The target is a DUF3148 domain-containing protein from Cyanobacteriota.

Target sequence: MTTGPIPDETPSNLEEQLLLEQAKAGVAIEIQGTPLKPLRCSPRLVENYGGEPGDWVKMSSTNSLILDGAAVQVHWYRNRKTGQDLEFKFKREYPKAAPRNQ

Starting nanobody, numbered sequentially along the chain: EVQLVESGGGLVQTGDSLRLSCAASGSTSGINLSAWFRQAPGKQRELVARVSSDGSTRYADFAKVRFTISRDTAKQTVYLQMSSLRPEDTAVYYCAVLNPRGVYWGQGTQVTVSS

Co-folded model of the target and the binder:
């Protein structure tokens, strides 16, 4: 298992670049992680970046965009004490194919 | 649907200043990010600066000192103030906005900086 720092995902087009800029501009919400219920990945985050397990939260952009048929949001981790934001990733959800009734 | 019209480009000399404007019309409610990009011949389009609806800004390294992005919310217009222009700033400058429905681009305005 790779335990080193994970770089931000590189946007593959200008629209993803803009979505990433929106996320970095603070149009975001916390979706997981508290001091009483730390992220399952918090040991890795602490080892690579420091802080305490309860400092790390999972963030999401507040909007999703339909890009090339997928609903796309940005997820990342924030240290709520330092304000550091890391490991930005695009979460892509493709529509499921219609059920086959044949 | 959002339409964007850039203006203010032109031919200038090294050291000059220009102010670019990007007027948004149509369904402008919900715009939460506005940005300027530029594209020089044979190169990829690159971010110059962006501003969010709460006023926060970010600049590319080449723009941090010489360019300023701003918004006039009443006019639905985004500006790029460019100073100390250099020949390498020669490019088509594009405005872009982001809302929940998608990304919208203008047609671009040419900036040419002669030595």
């Amino acid at each position: 298992m790779t335990t080193g720092p994970i770089p931000d995902e590189t946007p593959s087009n200008l629209e993803e670049q803009l979505l990433l800029e929106q996320a970095k501009a603070g149009v975001a919400i916390e979706i997981q992680g508290t001091p009483l219920k730390p992220l399952r990945c918090s040991p890795r985050l602490v080892e690579n970046y420091g802080g305490e397990p309860g400092d790390w939260v999972k963030m999401s952009s507040t909007n999703s965009l339909i890009l090339d048929g997928a609903a796309v949001q940005v997820h990342w981790y924030r240290n709520r004490k330092t304000g550091q934001d890391l490991e930005f990733k695009f979460k892509r959800e493709y529509p499921k194919a219609a059920p086959r009734n044949q | 649907e959002v339409q964007l019209v850039e203006s203010g480009g032109g031919l200038v000399q090294t050291g000059d200043s220009l102010r670019l404007s990007c007027a948004a019309s149509g369904s402008t409610s919900g715009i939460n990010l506005s940005a300027w990009f530029r594209q020089a011949p044979g190169k990829q389009r690159e971010l110059v600066a962006r501003v969010s609806s709460d006023g926060s800004t970010r600049y590319a390294d080449f723009a941090k000192v010489r360019f300023t992005i701003s918004r006039d919310t009443a006019k639905q217009t985004v500006y790029l103030q460019m100073s100390s222009l250099r020949p390498e700033d020669t490019a088509v400058y594009y405005c872009a906005v982001l809302n929940p429905r998608g990304v919208y681009w203008g047609q671009g305005t040419q900036v040419t900086v002669s030595s």

Every structure and every verdict on binding here comes from computation, with no experimental measurement behind it.

Q: What happens when the binder takes the change p.Ala96Tyr, at the base of CDR3?

A: The mutant ranks far worse than the parent sequence, which is the best design so far and stays in place. Ala96 only grazes the target's Leu18, and with tyrosine the complex cannot be modelled reliably. A large ring probably has no room so close to the target's helix.

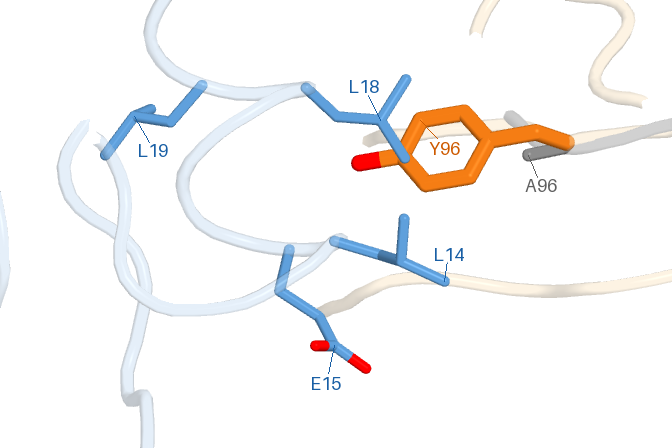
The change p.Ala96Tyr laid onto the earlier pose, with the old side chain in gray, the new one in orange, and target residues Leu14, Glu15, Leu18 and Leu19 in blue. Throughout, dashed lines are the polar contacts of just the one model drawn; a bond that most other predictions lack is treated as absent in the text.

Q: How does p.Ser52Ala, in CDR2, fare?

A: It ranks better and becomes the parent sequence. Serine and alanine both just brush the target's Ala25, so the contacts do not explain the gain. Losing a hydroxyl may suit a neighbour that offers only a methyl side chain.

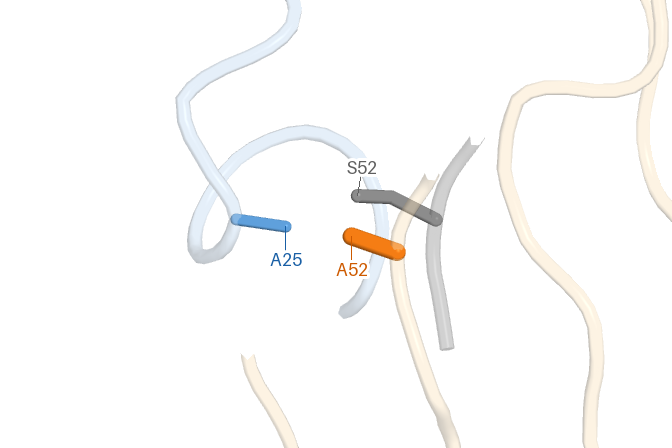
The change p.Ser52Ala beside target Ala25.

Q: Staying in CDR2, what does p.Arg58Gly do?

A: The ranking is about the same, and the parent sequence keeps its arginine. Arg58 forms a salt bridge with the target's Glu21, whereas glycine makes no lasting contact. The bridge appears dispensable, perhaps because the binder's Arg50 also pairs with that glutamate.

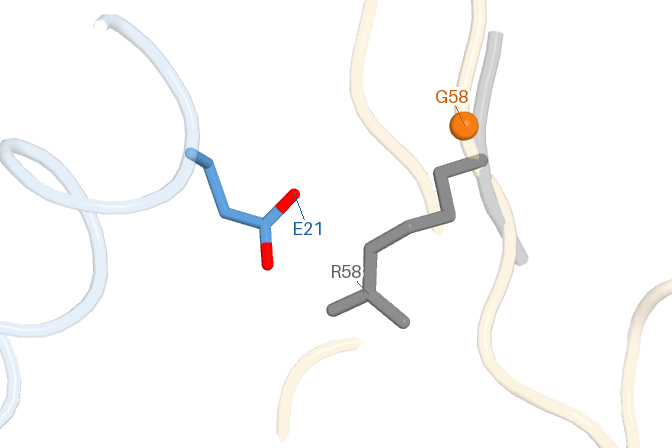
The change p.Arg58Gly with target Glu21.

Q: And p.Arg50Trp, in the same loop?

A: This mutant ranks far worse and is dropped. Arg50 lies against the target's Glu21 and Ala25 and forms a salt bridge with the glutamate. With tryptophan, no trustworthy binding mode emerges. The lost charge, the rigid bulk or both could be responsible.

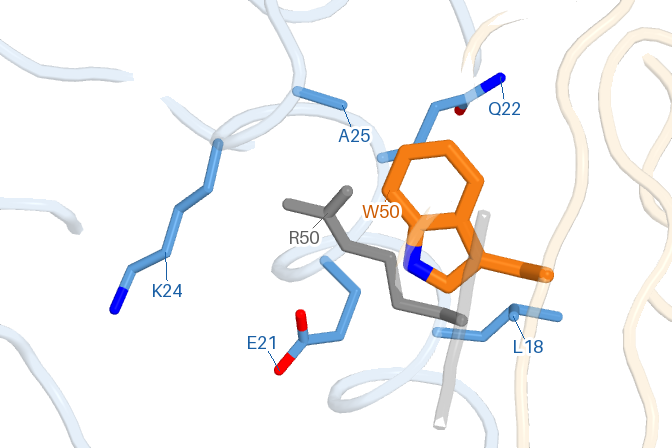
The change p.Arg50Trp among target Leu18, Glu21, Gln22, Lys24 and Ala25.

Q: What comes of p.Leu98Tyr, in CDR3?

A: It ranks far worse, so leucine stays. Leu98 nestles among the target's Gln22, Asn63 and Leu65, where the helix meets a neighbouring loop and strand. The tyrosine mutant cannot be placed with confidence, which suggests that this niche is a poor fit for a long ring with a polar tip.

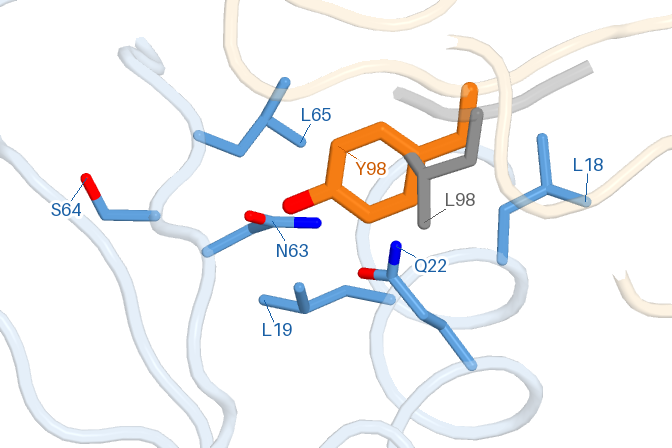
The change p.Leu98Tyr near target Leu19, Gln22, Asn63 and Leu65.

Q: Suppose CDR3 takes p.Leu98Ser and p.Pro100Arg together?

A: The pair ranks far worse and is discarded. In the parent sequence, Leu98 fills its niche while Pro100 skims the target's Asn63 and Ser64; the mutant has no dependable pose. Serine gives up most of leucine's nonpolar surface, a plausible cost, but the arginine may share the blame.

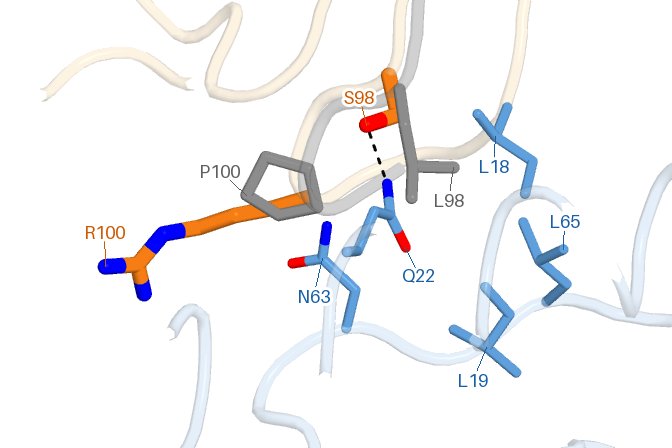
The changes p.Leu98Ser and p.Pro100Arg near target Gln22, Asn63 and Leu65.

Q: How does CDR1 respond to p.Asn32Thr with p.Ala35Leu?

A: The mutant ranks worse, and neither change is kept. Asn32 hydrogen-bonds to the target's Gln22 and rests against Val27, while threonine merely grazes Gln22. Leu35 presses on the target's Leu18 and Glu21, where alanine only brushes Leu18, but the binder's Arg50 loses its packing against Glu21. The new contacts apparently fail to repay those lost.

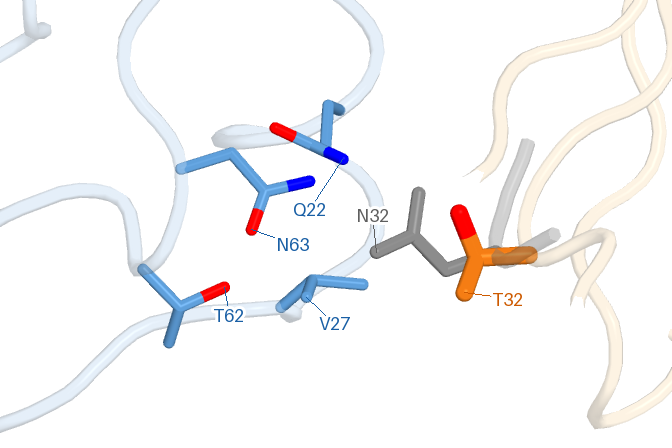
The change p.Asn32Thr with target Gln22, Val27, Thr62 and Asn63.

Q: What about p.Pro100Ile and p.Val103Ala, both in CDR3?

A: Together they rank about level with the parent sequence, which stands. Ile100 meets the target's Asn63 more fully than proline does, while Ala103 keeps only a trace of valine's contact with Glu15 and Leu18. Elsewhere, the binder's Asn32 settles against target Gln22, and its Ala96 against target Leu18. Gains and losses may cancel.

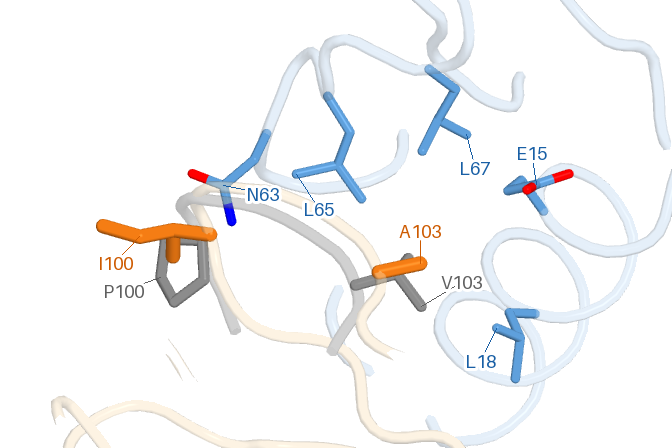
The changes p.Val103Ala and p.Pro100Ile with target Glu15, Leu18, Asn63 and Leu65.

Q: What if p.Arg50Trp comes with the CDR3 change p.Asn99Leu?

A: This combination ranks far worse and is set aside. The parent sequence has Arg50's salt bridge to target Glu21 and a hydrogen bond from Asn99's backbone to target Asn63; the mutant yields no credible complex. Tryptophan alone has the same effect, so we learn little about Leu99.

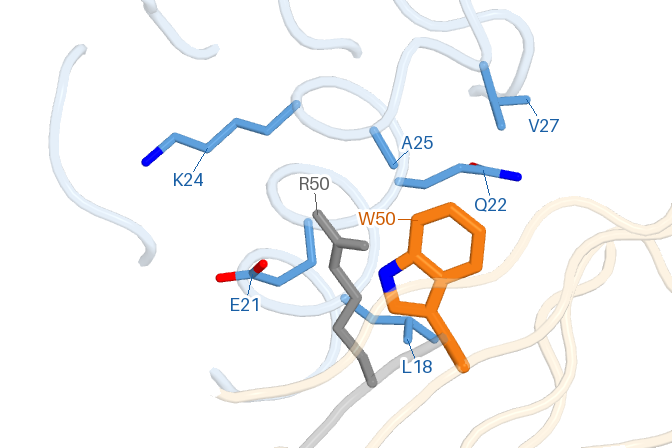
The change p.Arg50Trp near target Glu21, Gln22, Ala25 and Val27.

Q: Where do two aromatic changes in CDR3, p.Pro100Phe and p.Arg101Phe, leave the design?

A: Its rank is essentially unchanged, and the parent sequence remains. Phe100 leans on the target's Asn63, which proline only skims, and Phe101 brushes Leu65, where arginine has no stable partner. The binder's Asn32 also gains packing against target Gln22. The loop tip seems to tolerate bulk without profiting from it.

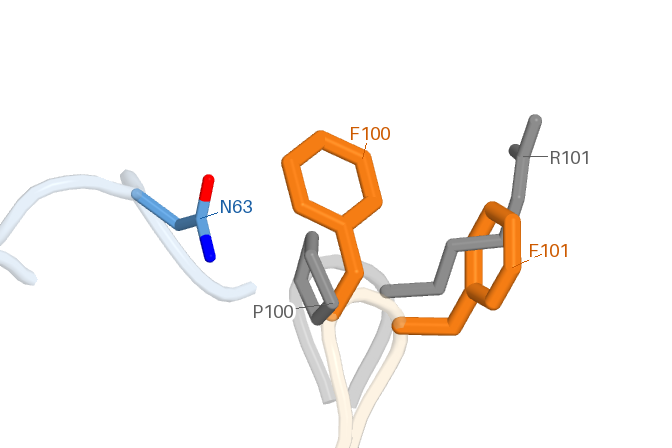
The changes p.Pro100Phe and p.Arg101Phe beside target Asn63.

Q: What follows from combining p.Arg50Ala and p.Leu98Gly?

A: The result ranks far worse and goes no further. The changes remove the side chain that pairs with target Glu21 and the one lodged among target Gln22, Asn63 and Leu65, and the model finds no convincing way to dock the binder. Either loss might suffice, and glycine may also loosen CDR3.

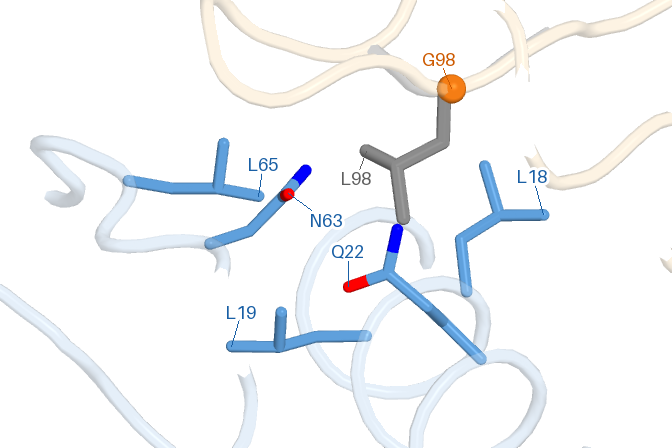
The change p.Leu98Gly laid onto the earlier pose, near target Gln22, Asn63 and Leu65.

Q: How does p.Leu98Thr do on its own?

A: Threonine ranks worse, and leucine is retained. Thr98 touches the target's Leu18 and hydrogen-bonds to Gln22, but lacks leucine's contacts with Asn63 and Leu65. Spanning the gap from helix to strand seems to be worth more than the added hydrogen bond.

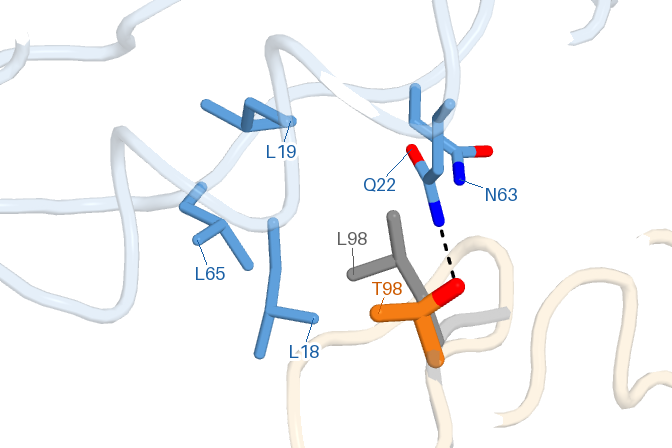
The change p.Leu98Thr among target Leu18, Gln22, Asn63 and Leu65.

Q: Back in CDR1, what is the effect of p.Asn32Ser with p.Ala35Ile?

A: The mutant ranks far worse and is not carried forward. Asn32 reaches the target's Gln22 and Val27, and Ala35 sits just within reach of Leu18; with both replaced, the pose is too uncertain to read. As with the earlier pair here, a shorter residue 32 and a larger residue 35 arrive together, so reach and crowding cannot be separated.

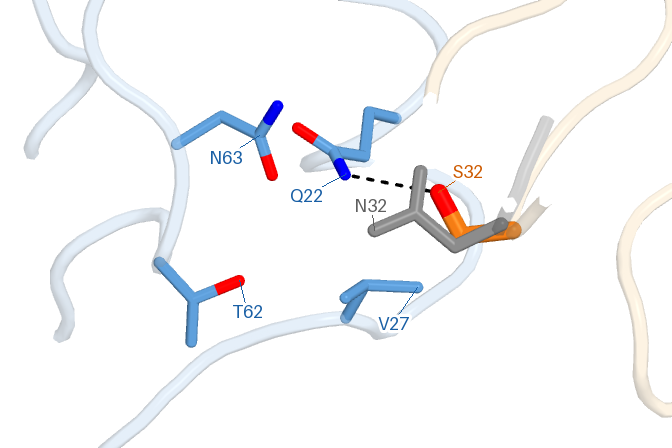
The change p.Asn32Ser near target Gln22, Val27, Thr62 and Asn63.

Q: What does the charge reversal p.Asp54Arg do in CDR2?

A: It ranks better, and the parent sequence now carries both Ala52 and Arg54. Asp54 grazes the target's Ala25, while arginine holds no steady contact, so direct interactions do not account for the gain. One possibility is that a more positive loop suits a helix bearing several glutamates.

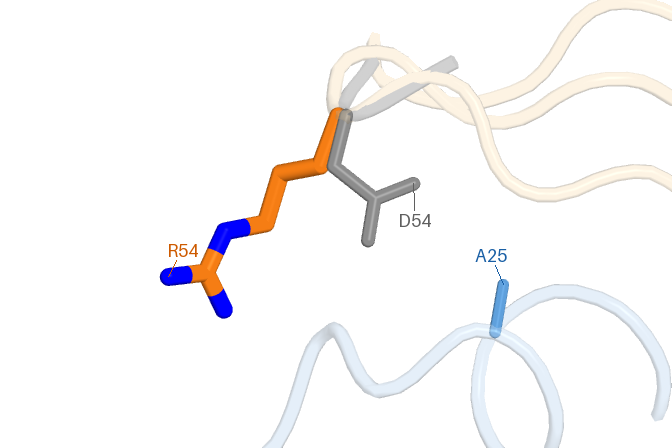
The change p.Asp54Arg near target Ala25.

Q: On this background, how does p.Leu98Thr fare?

A: Once more it ranks worse and is left behind. Threonine trades leucine's contacts with the target's Gln22, Asn63 and Leu65 for one with Leu18, this time without the hydrogen bond. The repeat supports the idea that this niche favors a larger aliphatic side chain.

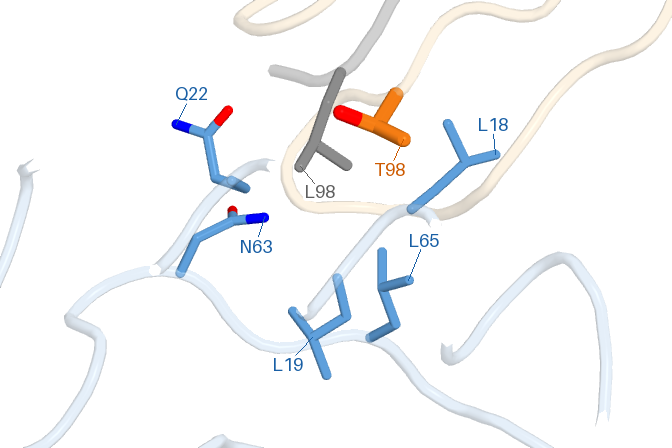
The change p.Leu98Thr with target Leu18, Leu19, Gln22, Asn63 and Leu65.

Q: What about p.Pro100Ile by itself?

A: The ranking hardly moves, so proline stays. Pro100 lightly touches the target's Asn63 and Ser64, and isoleucine only brushes Asn63. This side chain probably lies at the rim of the interface and contributes little.

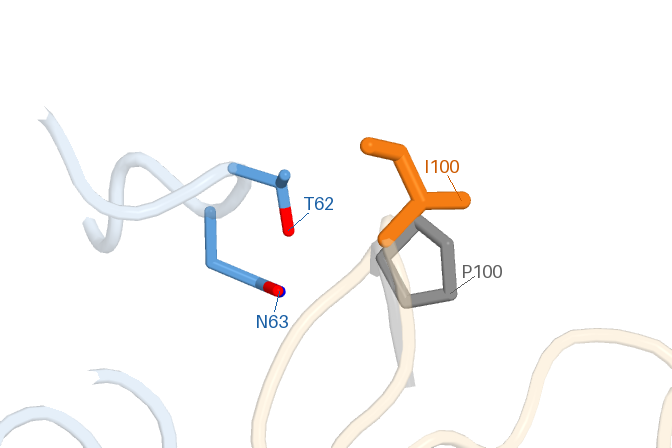
The change p.Pro100Ile beside target Thr62 and Asn63.

Q: What happens with p.Asn99Gly and p.Gly102Arg together in CDR3?

A: This mutant ranks far better and becomes the parent sequence. The changed residues keep their old contacts: a backbone hydrogen bond from position 99 to the target's Asn63, and a faint touch from position 102 to Leu65. What is new is that the binder's unchanged Arg101 lies against target Ile66 and forms a backbone-to-backbone hydrogen bond with it.

Glycine allows backbone angles that other residues resist, so moving it may reshape the loop to meet the edge of the target's strand. Neither change is tested alone, so the credit belongs to the pair.

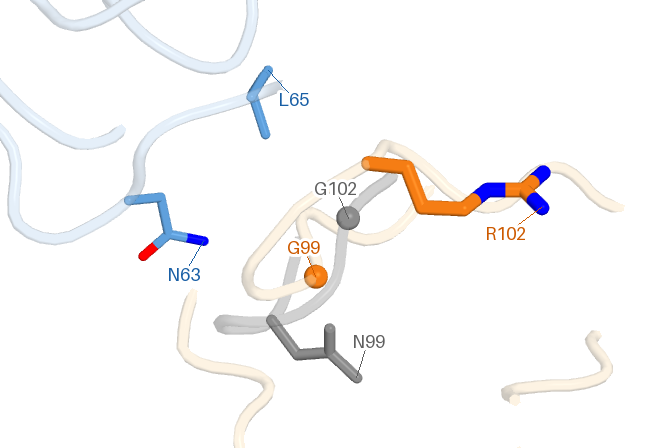
The changes p.Asn99Gly and p.Gly102Arg with target Asn63 and Leu65.

Q: How does p.Leu98Ile compare?

A: It ranks about the same, and the parent sequence is kept. Leu98 here contacts the target's Leu19, Gln22, Asn63 and Leu65. Isoleucine keeps Gln22 and Asn63 and exchanges the other two for Leu18. Equal size and similar hydrophobicity appear to make it an adequate substitute.

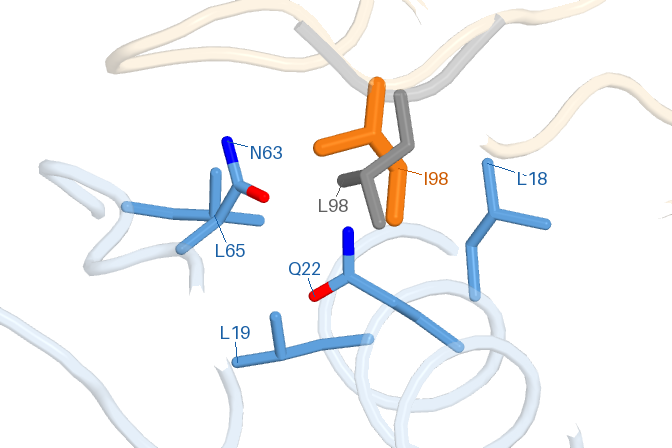
The change p.Leu98Ile among target Leu18, Leu19, Gln22, Asn63 and Leu65.

The best design overall carries p.Ser52Ala, p.Asp54Arg, p.Asn99Gly and p.Gly102Arg. It ranks far better than the starting nanobody, and its interface is predicted with confidence.

Its sequence: EVQLVESGGGLVQTGDSLRLSCAASGSTSGINLSAWFRQAPGKQRELVARVASRGSTRYADFAKVRFTISRDTAKQTVYLQMSSLRPEDTAVYYCAVLGPRRVYWGQGTQVTVSS

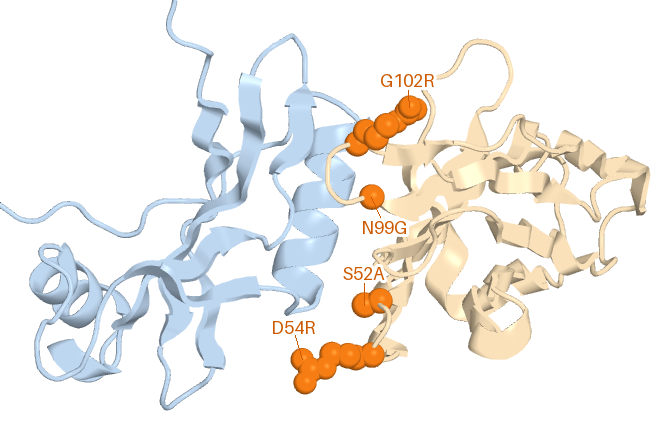
The whole final complex, with the target in pale blue, the binder in pale orange and the side chains that differ from the start as orange spheres.

For this target, the predictions favor a binder that covers the helix with nonpolar surface. The binder's Leu33, Phe37, Val103 and Trp105, with the stalk of Arg45, shield the target's Leu14 and Leu18, although of these only Val103 is varied. The target's Glu21 calls for a positive partner: the binder's Arg50 looks important and Arg58 optional. In CDR2, alanine is preferred at 52 and arginine at 54.

Binder position 98 needs a medium-sized aliphatic side chain, leucine or isoleucine, against the target's Gln22 and Asn63. Beyond it, the models favor Gly99 together with Arg102, in a loop where Arg101 hydrogen-bonds to the backbone of the target's Ser64 and Ile66. Position 100 accepts proline, isoleucine or, in the one pairing tried, phenylalanine.

The predictions argue against aromatic bulk at binder positions 50, 96 and 98, against a small polar residue at 98, and against shortening Asn32, the hydrogen-bond partner of target Gln22, while enlarging Ala35.